The target is the ubiquitin 3 binding protein But2 C-terminal domain-containing protein from Endocarpon pusillum.

Target sequence: MHFTAAAISTLATLGFISASPTPMAAPADLAARACTTIQPAYISYFEKATPTESTSGFGNYRLARTGGPNSNTIKSAFRFDNIPAGATGCMLQFRLGAGQEPAVGANDASLFTVEGQVDETTNWNNQPIKDAQVSSLQFPTTRAPEAYETIVYASTCPESGSVSFLLEESDWQQNAGSIAFRQGPASGFSMIYNC

Starting minibinder: MKALVDYLSPEPKKSVVIDVDDGETKTVYFEPNNISVIAKNKDGELTVKVGDKEKSATDGFINIQVEIDDGAINIMVEILN

Folding the sequences together gives this model.
Amino acid sequence: MHFTAAAISTLATLGFISASPTPMAAPADLAARACTTIQPAYISYFEKATPTESTSGFGNYRLARTGGPNSNTIKSAFRFDNIPAGATGCMLQFRLGAGQEPAVGANDASLFTVEGQVDETTNWNNQPIKDAQVSSLQFPTTRAPEAYETIVYASTCPESGSVSFLLEESDWQQNAGSIAFRQGPASGFSMIYNC
Amino acid sequence: MKALVDYLSPEPKKSVVIDVDDGETKTVYFEPNNISVIAKNKDGELTVKVGDKEKSATDGFINIQVEIDDGAINIMVEILN
């Protein structure tokens, strides 16, 4: 209940550390540009019904469109961080594990690159600005016996070292639907670079 | 077993966490559209019934859609470890 923020965040006395900027290092890892796979640093979903909120930190993707009066919509956002300077051949991989719970109703999702980066301030009232649609994903409507894996996007790697995406139910399917999956060893998105 | 029961209806968003021990049945009622969600745990398998629809899982999600006069209602149940 108590905020120690004043004593703390503004403790210039504690923060009057001599904060010399880290010297620009020689290009790190030029000799170690190995093919690498990373996981998202941030995953959240947000929805129209609670427009100032988002849910993050649990590795859950959720998409929905509900019909009828007072419709609700759920979108997911995710971000990769720490892509090394000079990395090449960035590829976004999508996987769904065997036994993935099927989508019900509308099952097509559209994947977008976005301007800037998504974070905990991303919500229905503060949605990322779409850059381009880079893929569509058709989720199974029956429980598949085998895992599914594909590359859904390939690009030059971001100079900033971070890239964000938005995933939503595709607008050409107007019926109600819902889709959910977890980021983990079997399902979710990964970024692959230097391969 | 704990489960998050989400009524993904347009208004208002409703959700509840339930704890359904082995052998128990719990019913969650959502007043919009008179939706009853019946959840039963047997030997670590959660079975969820909404209207005439019934699905089971031991992990992950259970995703159910039922039709109403003005469209469809989506119920999503997430098994929380």

All structures and effects on binding here are computed predictions, plausible perhaps, but never measured.

Pro10Ser+Glu11Gln+Glu78Gln was expected to hurt binding greatly, and no reliable complex emerged. The binder's Pro10 had grazed the target's Ala49 and Asn70, and Glu11 had rested against Asn70. Glu78, on strand 8, had hydrogen-bonded to the target's Asn60 and formed salt bridges with Arg62 and Arg182. Glutamine lacks the charge for those bridges, a plausible cause, though the loop replacements may have contributed.

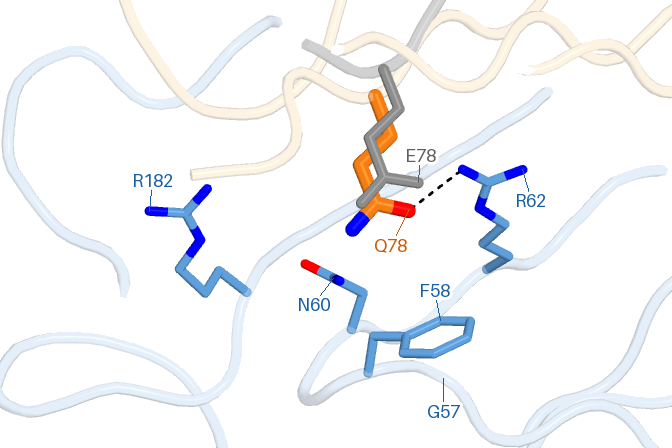
Glu78Gln near the target's Asn60, Arg62 and Arg182, with the old side chain gray, the new one orange and target residues blue. These views use one predicted model apiece and draw its polar contacts as dashes; only those that persist from model to model count as bonds in the text.

Asn63Val+Glu78Gln was also expected to hurt badly, leaving the binder's placement uncertain. On binder strand 7, Asn63 had hydrogen-bonded to the target's Ser178 and Pro102 backbone while touching Glu101 and Val104. Valine's side chain cannot make such bonds, and position 78 was again neutral.

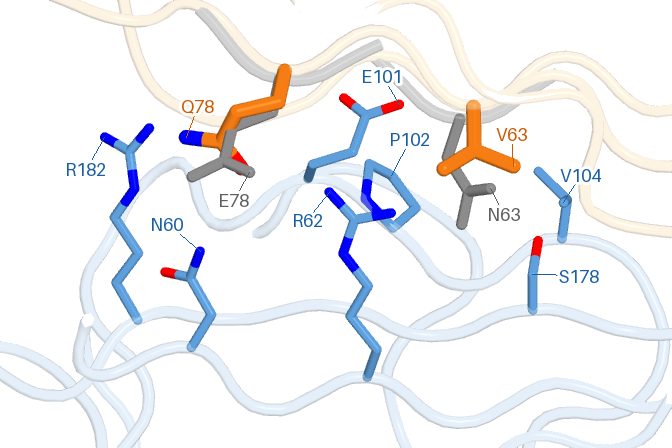
Asn63Val+Glu78Gln with the target's Arg62, Glu101, Ser178 and Arg182.

With Asp6Gly+Glu11Leu+Glu78Ser, the expected harm was again large, and the complex could not be modelled with confidence. Binder Asp6, on strand 1, had paired with the target's Arg62, as had Glu78. Removing both acids probably left that arginine without a partner.

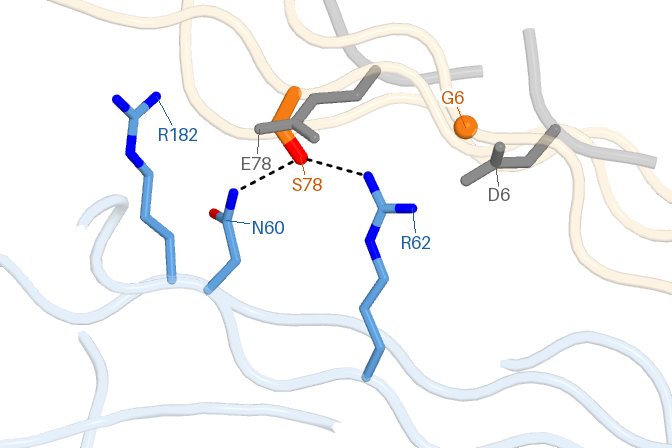
Glu78Ser and Asp6Gly beside the target's Asn60, Arg62 and Arg182.

Asp6Glu+Gln65Lys was expected to hurt severely, with no dependable arrangement found. Position 6 stayed acidic but grew longer, possibly misplacing its charge relative to the target's Arg62. Binder Gln65 had touched the target's Val104 and hydrogen-bonded to the Ala176 backbone, a small, largely nonpolar patch that may not suit lysine.

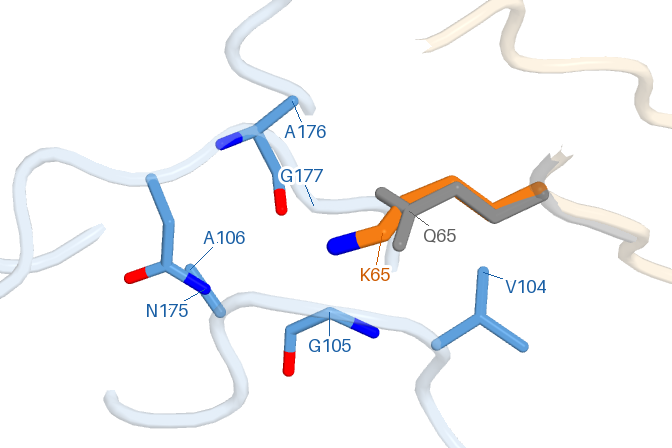
Gln65Lys by the target's Val104 and Ala176.

Asn63Leu+Gln65Leu+Glu78Asp was expected to help, and became the incumbent. Binder Leu63 gave up the polar side-chain bonds, kept a backbone hydrogen bond to the target's Glu101, and nestled against Glu101, Val104, Ile179 and Ala180. Leu65 covered the target's Val104 and Ala176, while Asp78 preserved the bonds to Asn60, Arg62 and Arg182. Burying nonpolar surface while retaining the acid likely explained the gain, though no replacement was tested alone.

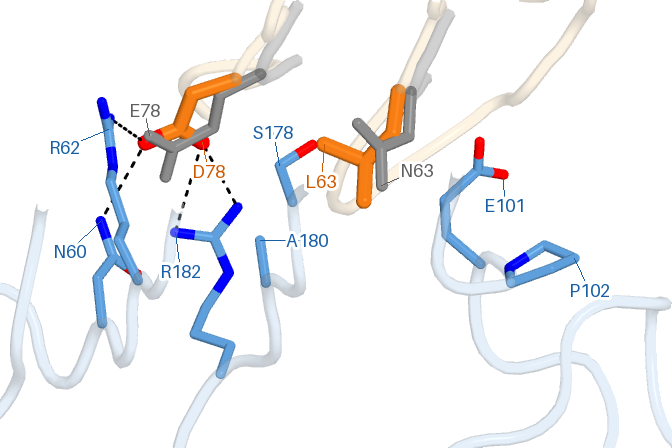
Asn63Leu and Glu78Asp among the target's Asn60, Arg62, Glu101, Ala180 and Arg182.

Leu65Arg+Asn74Asp was expected to hurt a great deal. Binder Leu65 had covered the target's Val104 and Ala176, and Asn74, on strand 8, had hydrogen-bonded to Ser178 and the Gly177 backbone. The binder now docked differently, with Arg65 against the target's Thr55 and Asp74 against Tyr45 and Phe58. The original patch presumably accommodated the new charges poorly.

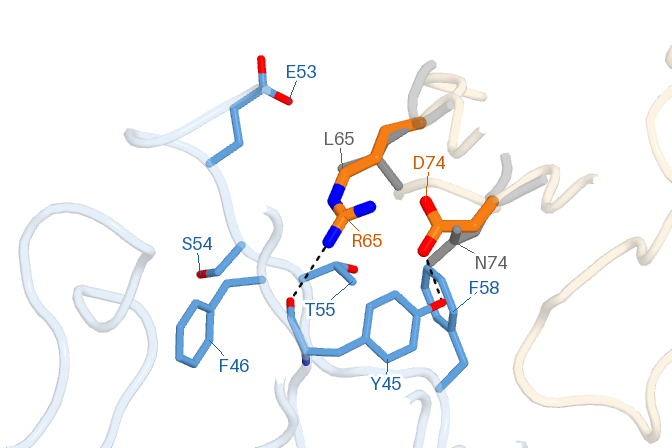
Leu65Arg+Asn74Asp with the target's Tyr45, Thr55 and Phe58.

For Asp6Ser+Glu11Asn+Phe61Asp, the prediction was that it would hurt heavily, and no credible complex formed. The binder's Phe61, on strand 7, had lain across the target's Asn60, Ala180, Phe181 and Arg182. Aspartate might complement an arginine, but cannot replace a ring's broad surface. Serine at position 6 also lacked the charge to pair with the target's Arg62.

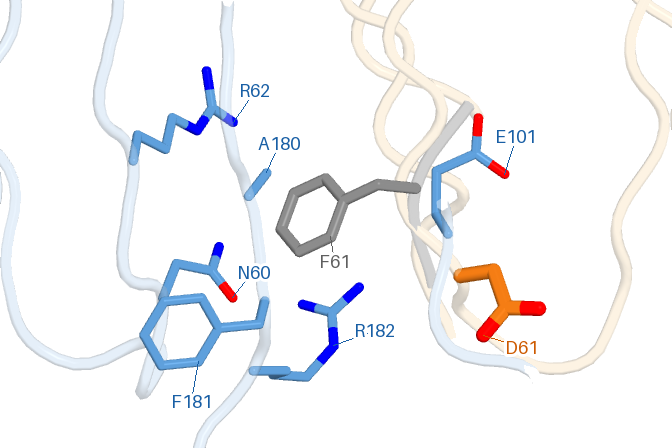
Phe61Asp facing the target's Asn60, Ala180, Phe181 and Arg182.

Lys13Glu+Leu65Met was likewise expected to hurt greatly, with the docking unresolved. Binder Lys13, on strand 2, had formed a salt bridge with the target's Glu47, although it also lay near the like-charged Arg62. Reversing its charge would set acid against acid. That seemed a likelier culprit than the conservative methionine, but the two were not separated.

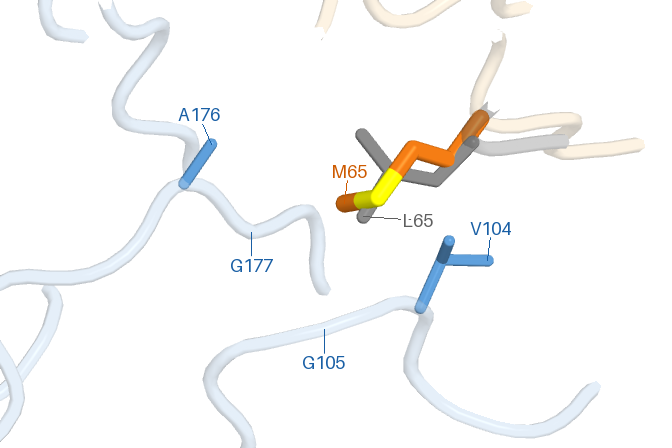
Leu65Met next to the target's Val104 and Ala176.

Thr58Ser+Asn74Leu was expected to help and took over as incumbent. Binder loop position 58 had no lasting target contact before or after. Leu74 traded hydrogen bonds to the target's Gly177 and Ser178 for close contact with Thr66 and Ser178. Extending the nonpolar face beside Leu63 and Leu65 was the probable benefit.

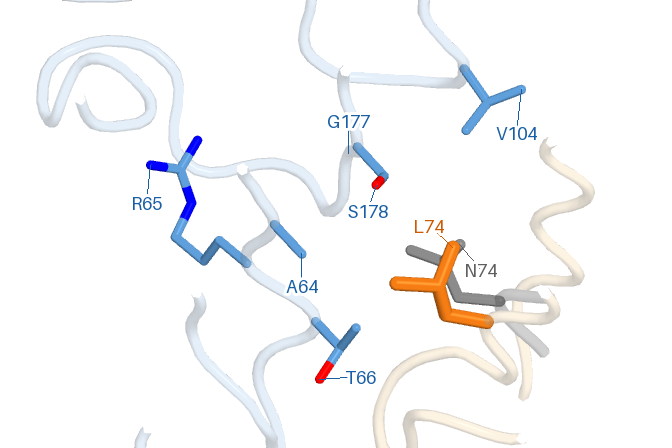
Asn74Leu amid the target's Thr66, Gly177 and Ser178.

Glu11Arg+Lys55Val+Ile79Thr was expected to hurt. Binder Arg11 lost glutamate's contact and backbone bond with the target's Asn70. On strand 6, Val55 lost lysine's salt bridge to the target's Glu101, which also slipped away from binder Leu63. Thr79 hydrogen-bonded to the target's Arg182, which isoleucine had only brushed, but this apparently did not compensate.

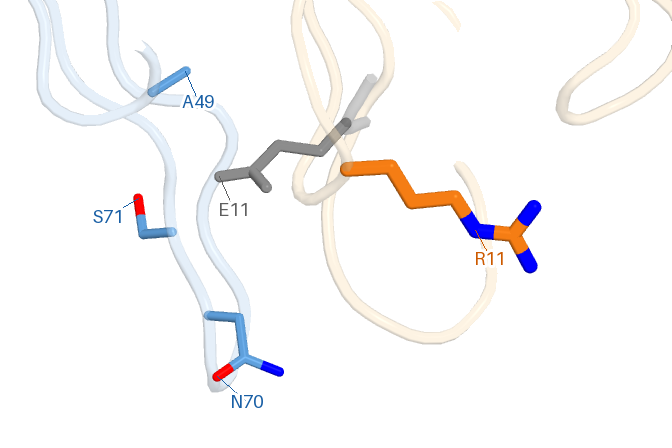
Glu11Arg near the target's Ala49, Asn70 and Ser71.

Glu11Asp+Leu65Glu+Asp70Gly was expected to hurt substantially and yielded no trustworthy complex. The binder's Glu11 and Asp70, both in loops, had touched the target's Asn70 and Pro69, respectively. Position 65 again placed a charge where leucine had met the target's Val104 and Ala176, perhaps the main cost.

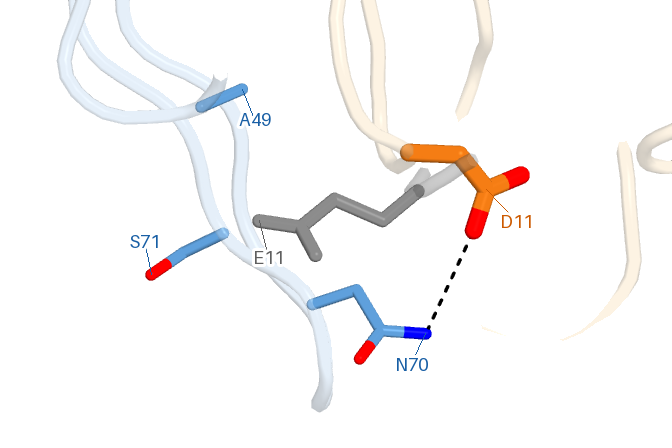
Glu11Asp alongside the target's Ala49, Asn70 and Ser71.

From Ile62Arg+Met76Asn, the expected harm was large. Binder Arg62 gained a salt bridge to the target's Glu101, which isoleucine had scarcely reached. Asn76 hydrogen-bonded to the target's Arg62, replacing methionine's contact with that residue and Ala180. However, the binder shifted, losing the salt bridges of its Asp6 and Lys55. The new polar bonds seemed to come at the expense of the existing fit.

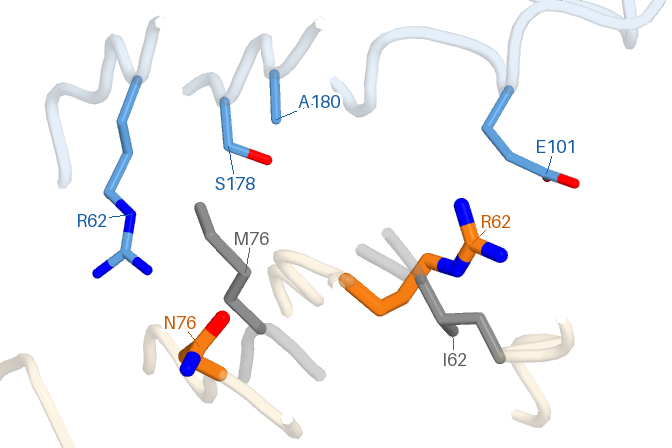
Met76Asn and Ile62Arg with the target's Arg62, Glu101 and Ala180.

Lys2Arg+Pro12Val+Pro32Asp was expected to help, and all three replacements were carried forward. Binder positions 2 and 32 made no persistent target contact in either form. Unlike the proline before it, Val12 made a backbone hydrogen bond to the target's Asn72. Binder Ser9 switched from the target's Thr66 to Asn72, and Leu8 settled against both. Removing proline frees a backbone NH and may have let this loop fit better.

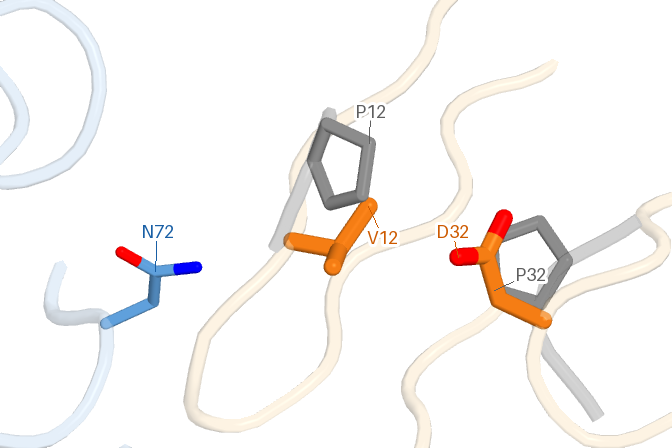
Pro12Val and Pro32Asp, with the target's Asn72.

Ser9Ala+Gly60Pro+Leu63Pro was expected to hurt sharply, with no convincing placement. Binder Ser9 had bonded through its backbone to the target's Asn72, and Gly60 had skimmed Arg182. Proline at 63 would remove leucine's broad contact, probably break the backbone bond to the target's Glu101, and distort the strand. Proline at 60 could also strain the preceding loop.

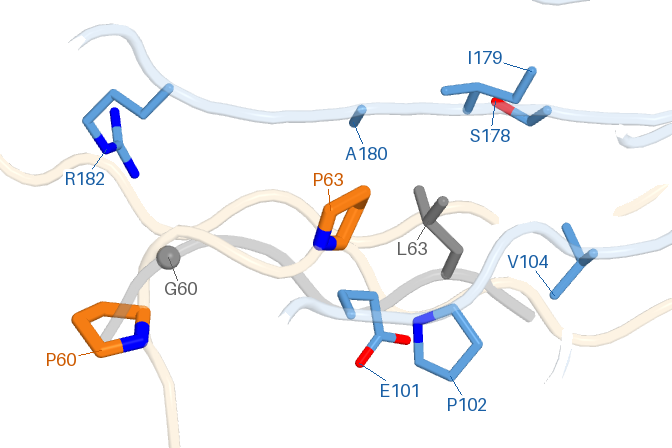
Leu63Pro and Gly60Pro by the target's Glu101, Val104, Ala180 and Arg182.

Asp6Thr+Pro10Asp+Leu63Asp was expected to hurt. Binder Thr6 lost the salt bridge to the target's Arg62, and Asp10 hydrogen-bonded to Thr66 but lost proline's backbone bond with Asn72. Asp63 paired with the target's Arg62 and bonded to Ser178, yet abandoned leucine's nonpolar contacts. Binder Lys13 also lost its bridge to the target's Glu47. The new polar links apparently could not repay these losses.

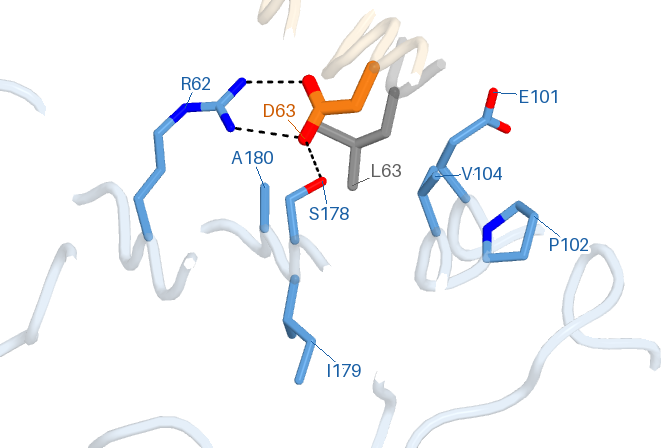
Leu63Asp among the target's Arg62, Glu101, Val104, Ser178 and Ala180.

The best design was the incumbent left by Lys2Arg+Pro12Val+Pro32Asp, which also carried Thr58Ser, Asn63Leu, Gln65Leu, Asn74Leu and Glu78Asp. Its interface was modelled confidently, and it was predicted to bind far better than the start.

Final sequence: MRALVDYLSPEVKKSVVIDVDDGETKTVYFEDNNISVIAKNKDGELTVKVGDKEKSASDGFILILVEIDDGAILIMVDILN

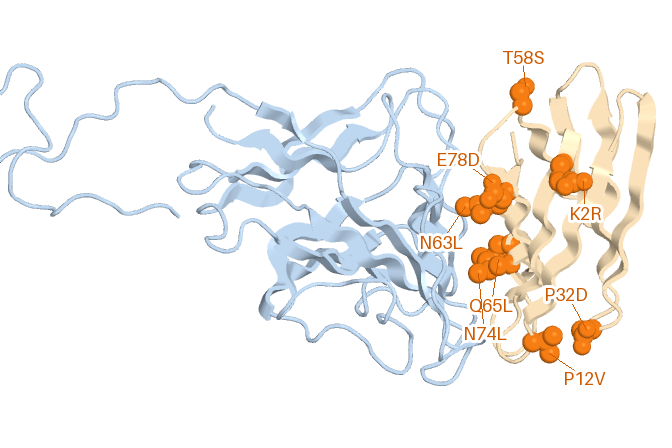
The final complex, with the target pale blue, the binder pale orange and side chains that differ from the start as orange spheres.

The predictions favored a nonpolar face on binder strands 7 and 8. Phe61 lay over the target's Ala180 to Arg182, Leu63 over Val104 and Ser178 to Ala180, Leu65 over Val104 and Ala176, and Leu74 over Ala64, Thr66, Gly177 and Ser178, with Met76 alongside. Around this face they favored complementary charges: binder Asp6 for the target's Arg62, an acid at 78 for Asn60 and Arg182, Lys13 for Glu47, and Lys55 for Glu101. The binder's loop at 9 to 12 did best with its backbone bonded to the target's Asn72 and with valine in place of Pro12.

Since replacements always came in groups, each preference remains an inference. The predictions argued against charges at binder positions 61, 63, 65 and 74, proline in strand 7, neutralizing or reversing the surrounding charges, and giving up nonpolar contact for a new polar bond.